A glutamate projects from a helix of the target, a 14-3-3 domain-containing protein from Rodentolepis nana, and meets an arginine, a tyrosine and an isoleucine of the starting antibody Fv. Around it lie a partly nonpolar helical surface and an acidic tail. All structures and outcomes here are computed predictions, not assay results.

Target: MRYQSEVDTTNEEFKEKAREAYNEASSVASEVLSATNPVRLGLALNHSVFLYEIADDHKAACDMAHATLQEAVANLSETKKEGQPEVCIILQLLRDNLSIWSTDSVEDE

Starting antibody: VH: QVQLQQPGAELVKPGASVKLSCKASGYTSISAYAHWVKQRPGRGLEWIGRILPYFDITKYNEKFKSKATLTVDKPSSTAYMQLSSLTSEDSAVYYCARQFVRDGIVVDYWGQGTTLTVSS VL: QAVVTQESALTTSPGETVTLTCRSSTGVRALRLGLNWVQEKPDHLFTGLIGGNLNRYPGVPARFSGSLIGDKAALTITGAQTEDEAIYFCALNYNKQMVFGGGTKLTVL

Predicted starting complex, target first:
Amino acid sequence: MRYQSEVDTTNEEFKEKAREAYNEASSVASEVLSATNPVRLGLALNHSVFLYEIADDHKAACDMAHATLQEAVANLSETKKEGQPEVCIILQLLRDNLSIWSTDSVEDE
Amino acid sequence: QVQLQQPGAELVKPGASVKLSCKASGYTSISAYAHWVKQRPGRGLEWIGRILPYFDITKYNEKFKSKATLTVDKPSSTAYMQLSSLTSEDSAVYYCARQFVRDGIVVDYWGQGTTLTVSS
Amino acid sequence: QAVVTQESALTTSPGETVTLTCRSSTGVRALRLGLNWVQEKPDHLFTGLIGGNLNRYPGVPARFSGSLIGDKAALTITGAQTEDEAIYFCALNYNKQMVFGGGTKLTVL
Repeated sequence: MRYQSEVDTTNEEFKEKAREAYNEASSVASEVLSATNPVRLGLALNHSVFLYEIADDHKAACDMAHATLQEAVANLSETKKEGQPEVCIILQLLRDNLSIWSTDSVEDE
Repeated sequence: QVQLQQPGAELVKPGASVKLSCKASGYTSISAYAHWVKQRPGRGLEWIGRILPYFDITKYNEKFKSKATLTVDKPSSTAYMQLSSLTSEDSAVYYCARQFVRDGIVVDYWGQGTTLTVSS
Repeated sequence: QAVVTQESALTTSPGETVTLTCRSSTGVRALRLGLNWVQEKPDHLFTGLIGGNLNRYPGVPARFSGSLIGDKAALTITGAQTEDEAIYFCALNYNKQMVFGGGTKLTVL
């Protein structure tokens, strides 16, 4: 009992610290990097995977992945020739994640 | 085309550990989850757990949390499952099933399975 | 814990249409999103047929189709062939876990 309770508390602390770090990093990235920047896209990928796999927030994960894709595609023509392989890979990973996550049903309430 | 390679058979003694492999090969998109499944005669299929190879994130069936450990070697595209403290109850066929997305459709490819025999 | 239930055995003849069913304790909504149909042939040969959102896998013969009928998921084989003799499993993706049904043995005489 005591050991299990201490482990559970530590896990929630790591989740909260990670959530705060991701929120801060994503806020900064959106202020200083373009929507098609590979660093910003890679961060959004990692952030959405954290939300889905670690934080168990399926809606937030899907919303972030979808919003990231939508904004990047809307701005793709301006940066199309440079960084294209990296950008395309990350966008494909985001699309693949959305497809996979849509086939997992979750317990409501 | 994606192919999943698993060793055909493993013979081990009670109390030992074994590490089963699942190597993915072929030209394809990046693999998503790798699942592991246990099959015993007359007992159907049991899901053991899954690993997301790019991030090394795992989920386990609670029944198998103390028995199985899932890992991945990214350079070789090989997923592993280690089974510990083997008993006769662990004798089974073990499959890997790996998810890919093709044309927006999530597709699971299955390995041929490894037959594990735990015998004195 | 989710429980997935299937018929234990069905018999059909070549050319006939046969429907296999799958019910989940989680209800029918989960079946649309997360239910998969998998075929097992001799020597432990597993082949996916139908995936989430009732999508037939590329390369799977058109005689196989997935649907919802009432509170059940259904796998329909239109014009069964002798090589369709196999065991058919439901696999439900629910709360990031996979739950299997007991399997239906289909005999084609």

Numbering runs sequentially along each chain, making that glutamate target Glu53. Each design is compared with the parent sequence, the best one so far.

Is heavy-chain Ile30→Asn + Phe55→Tyr with light-chain Asn95→Tyr + Lys96→Asn expected to keep, gain or lose binding? It is expected to lose heavily, and no reliable pose emerges. In the parent sequence, light-chain Lys96 forms a salt bridge with target Asp56. Neutral asparagine cannot, which may contribute.

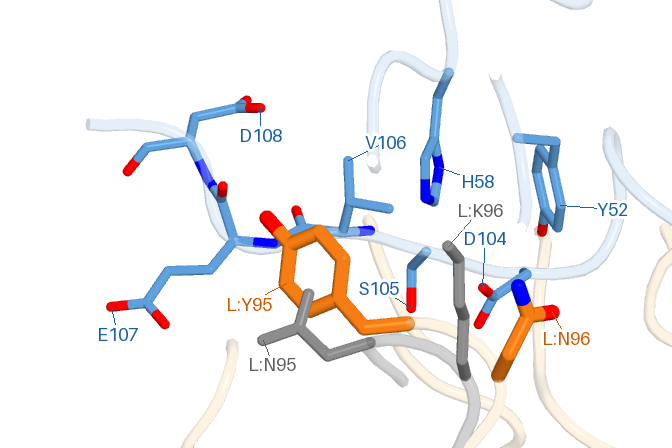
Light-chain Asn95→Tyr + Lys96→Asn overlaid on the parent pose near target Tyr52, His58 and Asp104, with old side chains gray, new ones orange and target residues blue. In every panel, a dashed line is a polar contact in that particular model; the description keeps to bonds found in a majority of the models.

Does heavy-chain Ser29→Asp + Arg50→Ser + Val106→Ile with light-chain Tyr94→His weaken or strengthen binding? It greatly weakens predicted binding, leaving the pose uncertain. Serine cannot reproduce the salt bridge from heavy-chain Arg50 to target Glu53, one plausible cause among several.

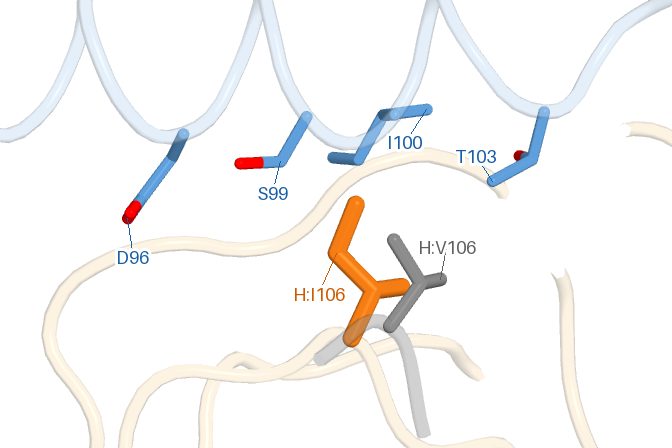
Heavy-chain Val106→Ile overlaid on the parent pose near target Ser99 and Ile100.

Should heavy-chain Ser29→Glu + Arg50→His + Phe55→Tyr with light-chain Gly34→Lys be considered a gain-of-binding design? No, it loses predicted binding. The pose shifts, the bridge to target Glu53 disappears, and heavy-chain Tyr55 misses target Leu45. New salt bridges, including light-chain Lys34 to target Asp104, apparently cannot compensate.

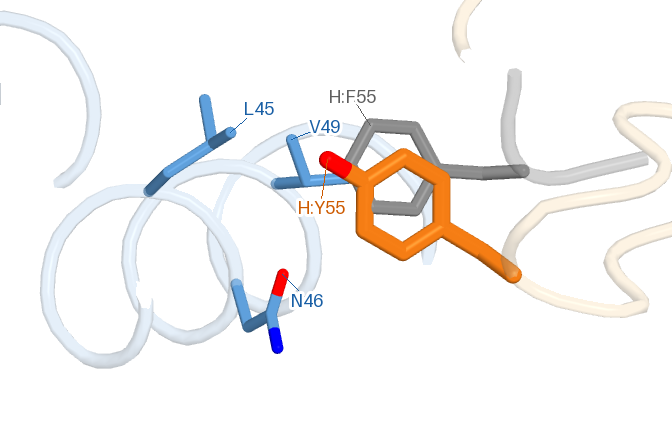
Heavy-chain Phe55→Tyr beside target Leu45, Asn46 and Val49.

With heavy-chain Ile30→Leu + Ala32→Ser and light-chain Leu35→Val + Asn53→Lys, would the complex be more or less stable? Much less stable, by prediction, with no dependable pose. The original heavy-chain pair rests against target Leu93 and Ile100, but those contacts hardly explain so large a loss.

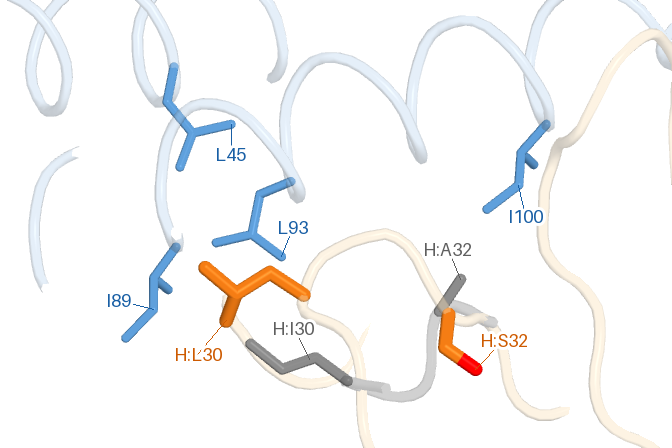
Heavy-chain Ile30→Leu + Ala32→Ser overlaid on the parent pose near target Leu93 and Ile100.

Is heavy-chain Gly104→Asn + Val106→Phe tolerated without loss of affinity? No, predicted affinity falls steeply, and the pose is unresolved. In CDR-H3, Val106 fits against target Ser99 and Ile100, while Gly104 grazes that serine. Larger side chains may crowd this close approach.

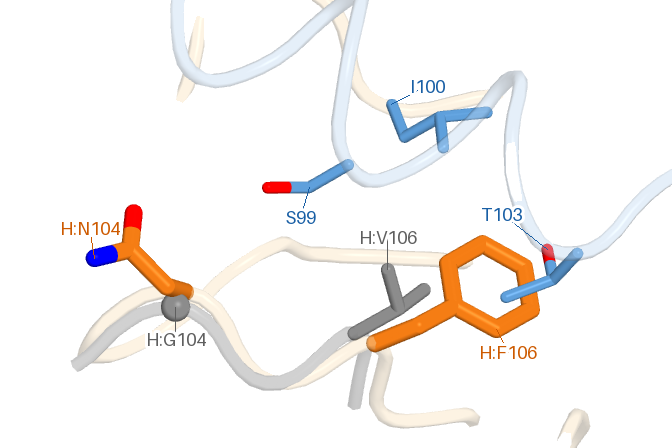
Heavy-chain Gly104→Asn + Val106→Phe beside target Ser99, Ile100 and Thr103.

Could heavy-chain Leu52→Tyr with light-chain Leu33→Val give a tighter hold? Yes, the modelled hold is tighter, and this becomes the parent sequence. In CDR-H2, leucine only brushes the target, whereas tyrosine lies against target Val49 and Asn97 and hydrogen-bonds to the latter. A ring with a polar tip seems suited to this mixed surface. Light-chain Val33 keeps the contact with target Ser105 and adds packing against Thr103, so either replacement could be responsible.

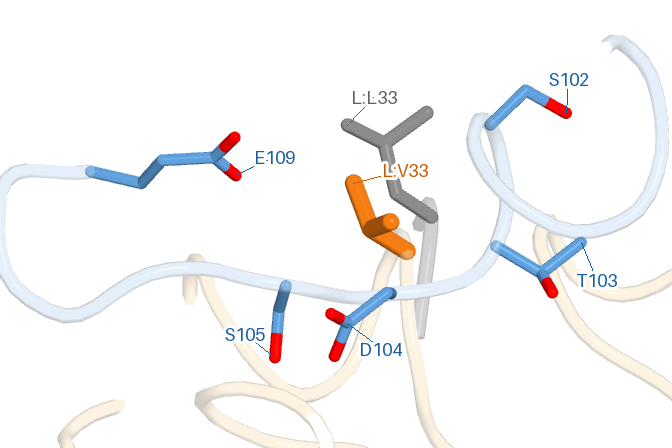
Light-chain Leu33→Val beside target Thr103 and Ser105.

Is heavy-chain Ala32→Leu + Tyr33→Lys with light-chain Gly34→Ala + Tyr94→Leu likely to keep, gain or lose binding? A large loss is predicted. Heavy-chain Tyr33 hydrogen-bonds to target Glu53 and Trp101 and covers Ile100, while lysine offers only a bond to target Asn97. Light-chain Leu94 retains target Glu107 but gives up Ser105 and Val106, suggesting that both rings supply useful breadth.

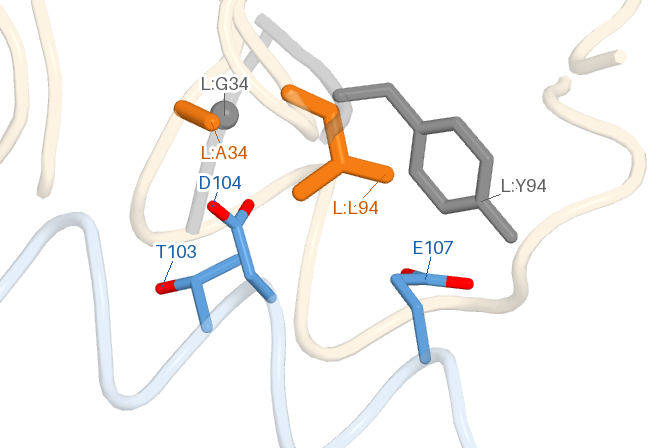
Light-chain Tyr94→Leu + Gly34→Ala near target Thr103, Asp104 and Glu107, with the parent overlaid on the new pose.

Does heavy-chain Ile30→Leu + Ser31→Ala + Gln99→Arg + Phe100→Glu weaken or strengthen binding? It strengthens predicted binding, and all four replacements enter the parent sequence. Heavy-chain Arg99 leans on target Ile100, as glutamine does, and heavy-chain Glu100, like phenylalanine, makes no lasting contact. In CDR-H1, Leu30 eases away from target Leu93, Ala31 skims the helix, and the unchanged Ser29 gains a hydrogen bond to target Asp96. The loop may sit better, though no single replacement can be credited.

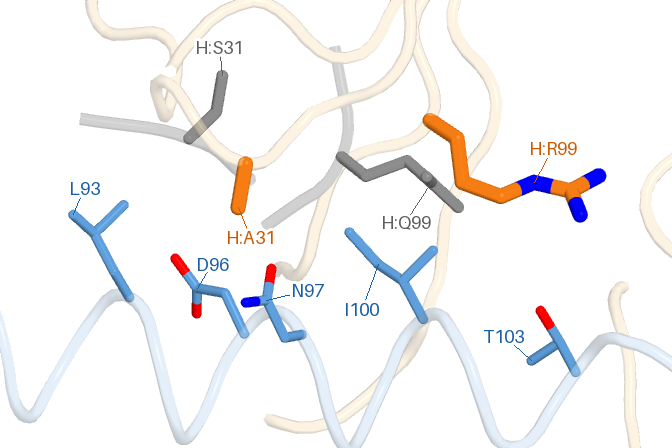
Heavy-chain Gln99→Arg + Ser31→Ala beside target Leu93, Asp96 and Ile100.

Should heavy-chain Tyr54→Met + Val106→Phe with light-chain Val33→Tyr + Asn93→His count as a gain of binding? No, computed binding drops sharply, without a trustworthy pose. Both valines touch target Thr103 in the parent sequence, where rings may not fit. Heavy-chain Tyr54's packing against target Leu45 and Leu93 is also at risk.

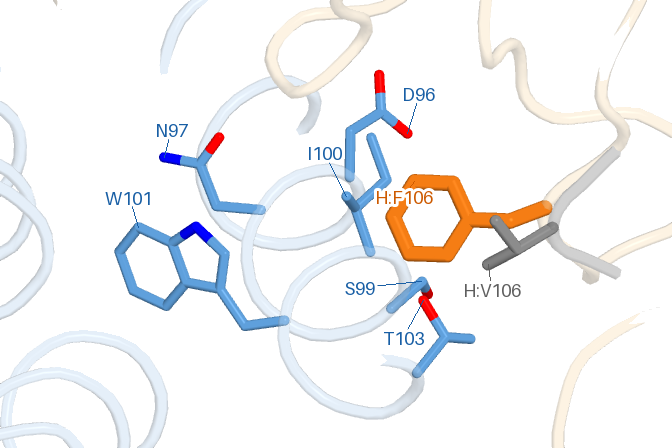
Heavy-chain Val106→Phe overlaid on the parent pose near target Ser99, Ile100 and Thr103.

Would heavy-chain Arg50→Gly + Arg99→Leu make the complex more or less stable? Far less stable, as modelled. Leucine still reaches target Ile100, but glycine forfeits the bridge to target Glu53. The pose shifts, and heavy-chain Tyr33 also loses that glutamate, suggesting that the bridge helps position its neighbours.

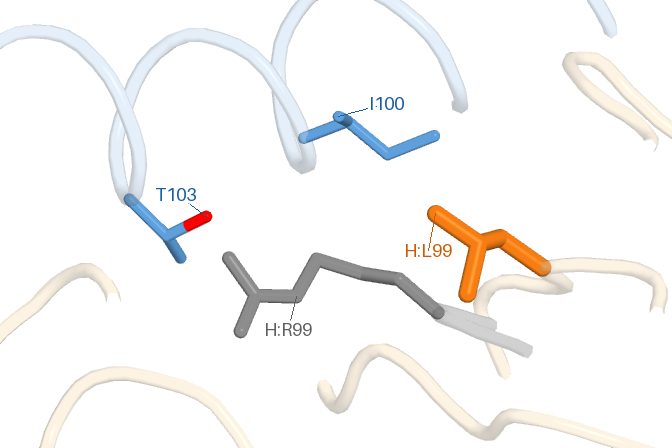
Heavy-chain Arg99→Leu beside target Ile100 and Thr103.

Is heavy-chain Ser29→Asn + Ala31→Gly tolerated without loss of affinity? No, predicted affinity declines. Asparagine misses serine's hydrogen bond to target Asp96, and glycine keeps only a faint touch on target Leu93. Hydrogen bonding here probably depends on reach as well as polarity.

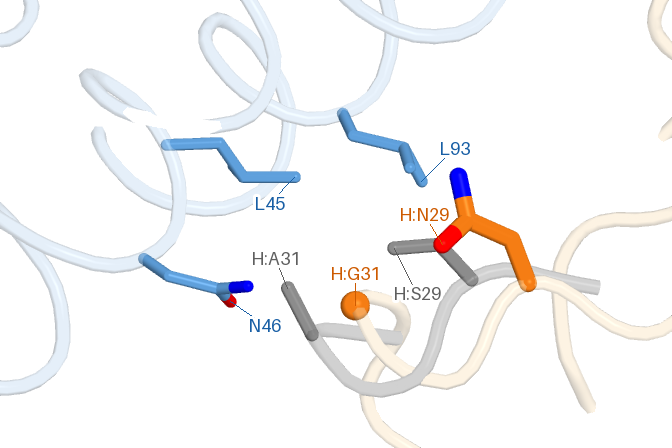
Heavy-chain Ser29→Asn + Ala31→Gly near target Leu45, Asn46 and Leu93, with the parent overlaid on the new pose.

Could heavy-chain Tyr33→Phe with light-chain Asn53→Thr + Asn95→His + Lys96→Ile tighten the hold? No, a much looser hold is predicted, with no settled pose. Phenylalanine lacks the hydroxyl for bonding to target Glu53 and Trp101, and isoleucine lacks the charge to pair with target Asp56. Either omission could matter.

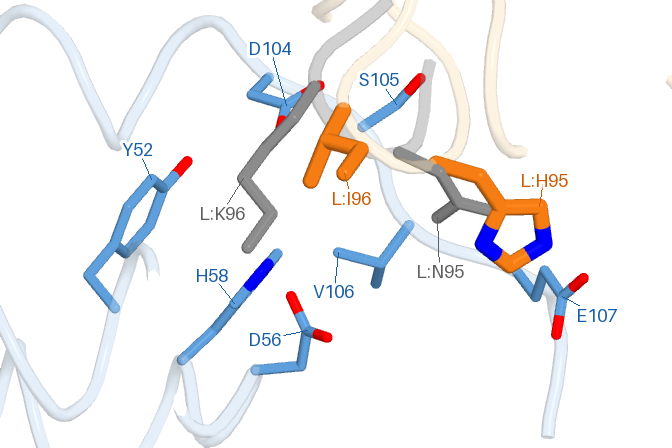
Light-chain Lys96→Ile + Asn95→His overlaid on the parent pose near target Asp56, His58 and Glu107.

Is heavy-chain Leu30→His + Phe55→Glu + Ile57→Gln with light-chain Asn93→Pro expected to keep, gain or lose binding? A severe loss is expected, and the antibody cannot be placed reliably. Glutamate would bring charge to the largely nonpolar patch at target Leu45 and Val49. Proline may distort the backbone pairing with target Ser105.

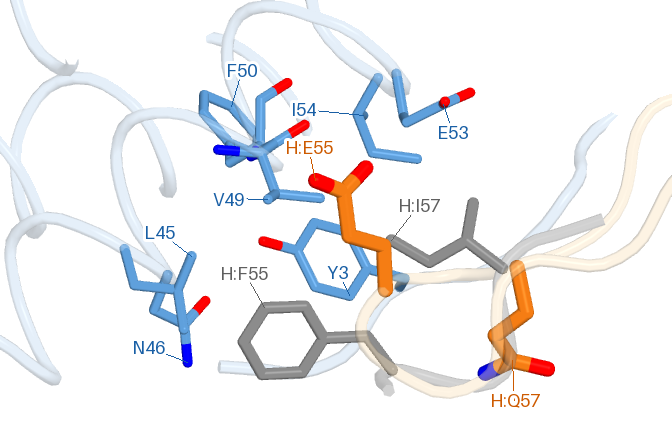
Heavy-chain Phe55→Glu + Ile57→Gln overlaid on the parent pose near target Leu45, Val49 and Glu53.

Does heavy-chain Tyr33→His + Tyr54→Leu + Arg99→Tyr with light-chain Tyr94→Gly weaken or strengthen binding? It weakens modelled binding drastically, and the new contacts are uncertain. Three interface tyrosines go at once, and glycine leaves no side chain to lie along target Ser105, Val106 and Glu107. Lost packing probably contributes.

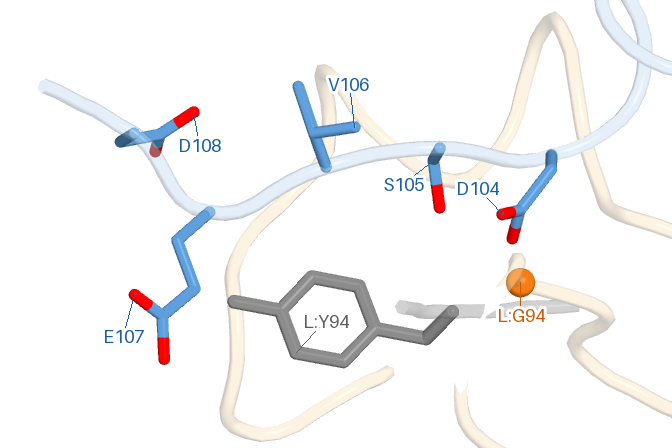
Light-chain Tyr94→Gly overlaid on the parent pose near target Ser105, Val106 and Glu107.

Should heavy-chain Arg99→Gly + Glu100→Leu + Asp108→Glu with light-chain Asn53→Met be considered a gain? No, predicted binding is far poorer, with no convincing pose. Arginine's packing against target Ile100 and asparagine's bond to the backbone of target Ser102 are presumably lost, and glycine may loosen CDR-H3.

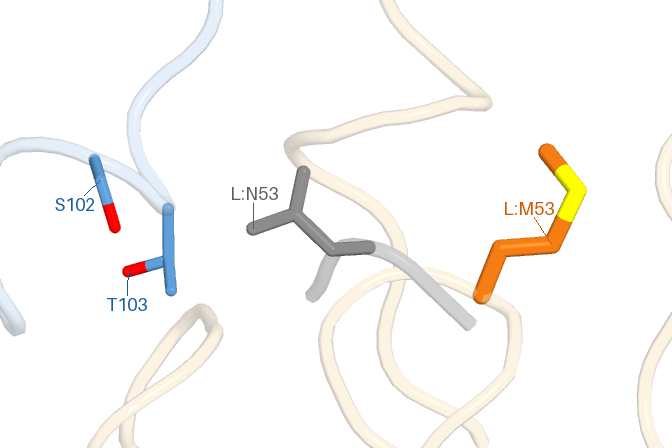
Light-chain Asn53→Met overlaid on the parent pose near target Ser102 and Thr103.

With heavy-chain Leu30→Phe + Ala32→Met + Tyr33→Pro and light-chain Leu92→Thr, would the complex be more or less stable? Its computed stability is much lower. Methionine gains packing against target Asp96 and Ile100, but proline keeps none of tyrosine's contacts. Heavy-chain Tyr52 switches from target Asn97 to Glu53, apparently too little to repair the network.

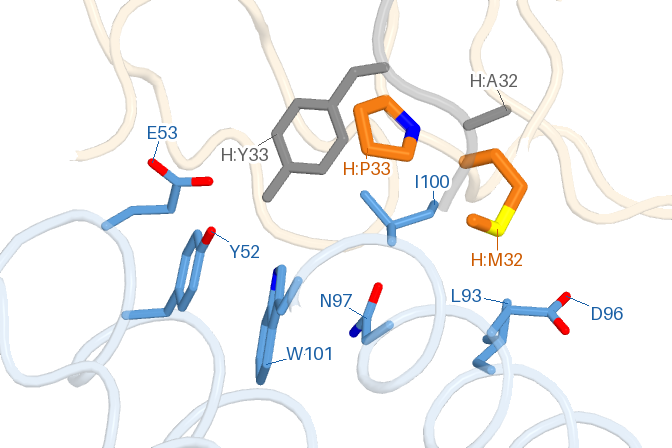
Heavy-chain Tyr33→Pro + Ala32→Met beside target Glu53, Asp96, Ile100 and Trp101.

Is heavy-chain Ile57→Tyr with light-chain Asn95→Lys tolerated without loss of affinity? Yes, predicted affinity is about unchanged, and the parent sequence stays. Tyrosine extends the packing from target Glu53 to Val49 and Ile54. Lysine keeps the backbone bonds to target Asp104 and Ser105 while trading bonds to Glu107 for a salt bridge with Asp108. Gains and losses seem to cancel.

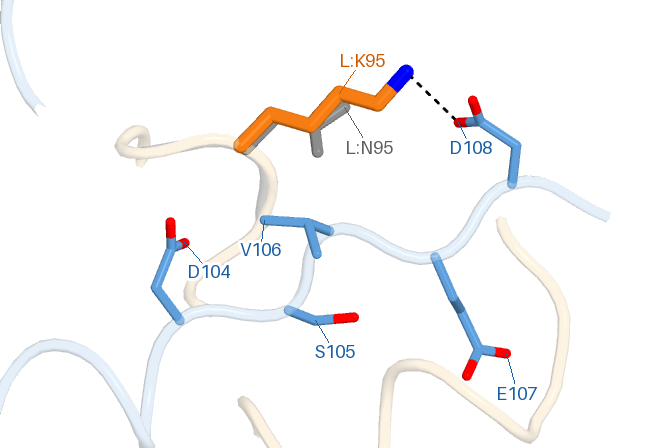
Light-chain Asn95→Lys beside target Ser105, Glu107 and Asp108.

Could heavy-chain Val106→His with light-chain Ala30→Asn give a tighter hold? No, the predicted hold is looser. Histidine keeps target Thr103 but loses valine's packing against Ser99 and Ile100. New contacts, including asparagine's with target Ser105, appear not to make up for it.

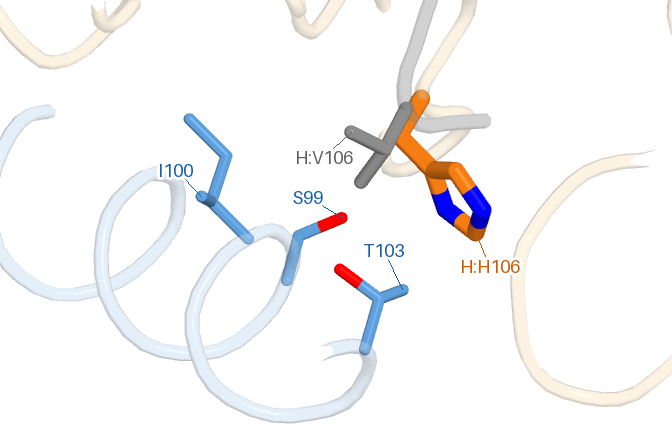
Heavy-chain Val106→His beside target Ser99, Ile100 and Thr103.

The best design overall carries heavy-chain Ile30→Leu + Ser31→Ala + Leu52→Tyr + Gln99→Arg + Phe100→Glu and light-chain Leu33→Val. It is predicted to bind far better than the start, with a confidently modelled interface.

Final antibody: VH: QVQLQQPGAELVKPGASVKLSCKASGYTSLAAYAHWVKQRPGRGLEWIGRIYPYFDITKYNEKFKSKATLTVDKPSSTAYMQLSSLTSEDSAVYYCARREVRDGIVVDYWGQGTTLTVSS VL: QAVVTQESALTTSPGETVTLTCRSSTGVRALRVGLNWVQEKPDHLFTGLIGGNLNRYPGVPARFSGSLIGDKAALTITGAQTEDEAIYFCALNYNKQMVFGGGTKLTVL

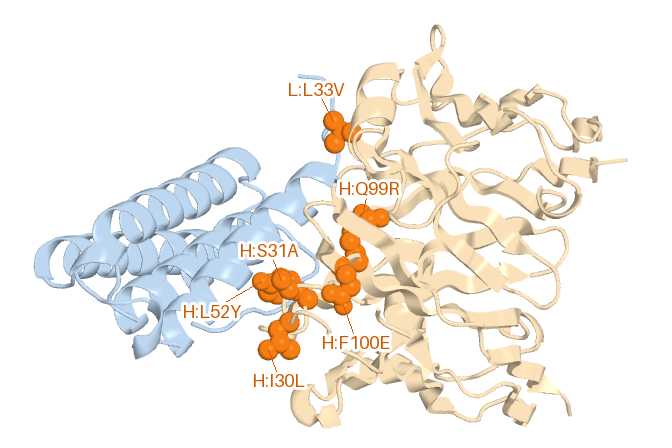
The whole final complex, with the target pale blue, the antibody pale orange and side chains that differ from the start as orange spheres.

On the target's helices, the predictions favor a positive charge and a hydrogen-bonding ring at Glu53, supplied by heavy-chain Arg50 and Tyr33. They favor aromatic residues at heavy-chain positions 52, 54 and 55 over target Leu45, Val49 and Leu93, with a hydroxyl reaching target Asn97. Compact heavy-chain Val101 and Val106 suit target Ser99 and Ile100, and short, polar heavy-chain Ser29 suits target Asp96.

Along the tail, they favor backbone pairing by light-chain residues 93 and 95 and a broad ring at light-chain Tyr94, with light-chain Lys96 bridging to nearby target Asp56. Because the replacements come in groups, these preferences are inferences. The changes to avoid appear to be removing the partners of target Glu53, enlarging heavy-chain Val106, putting charge on the nonpolar patch and placing proline at contact positions.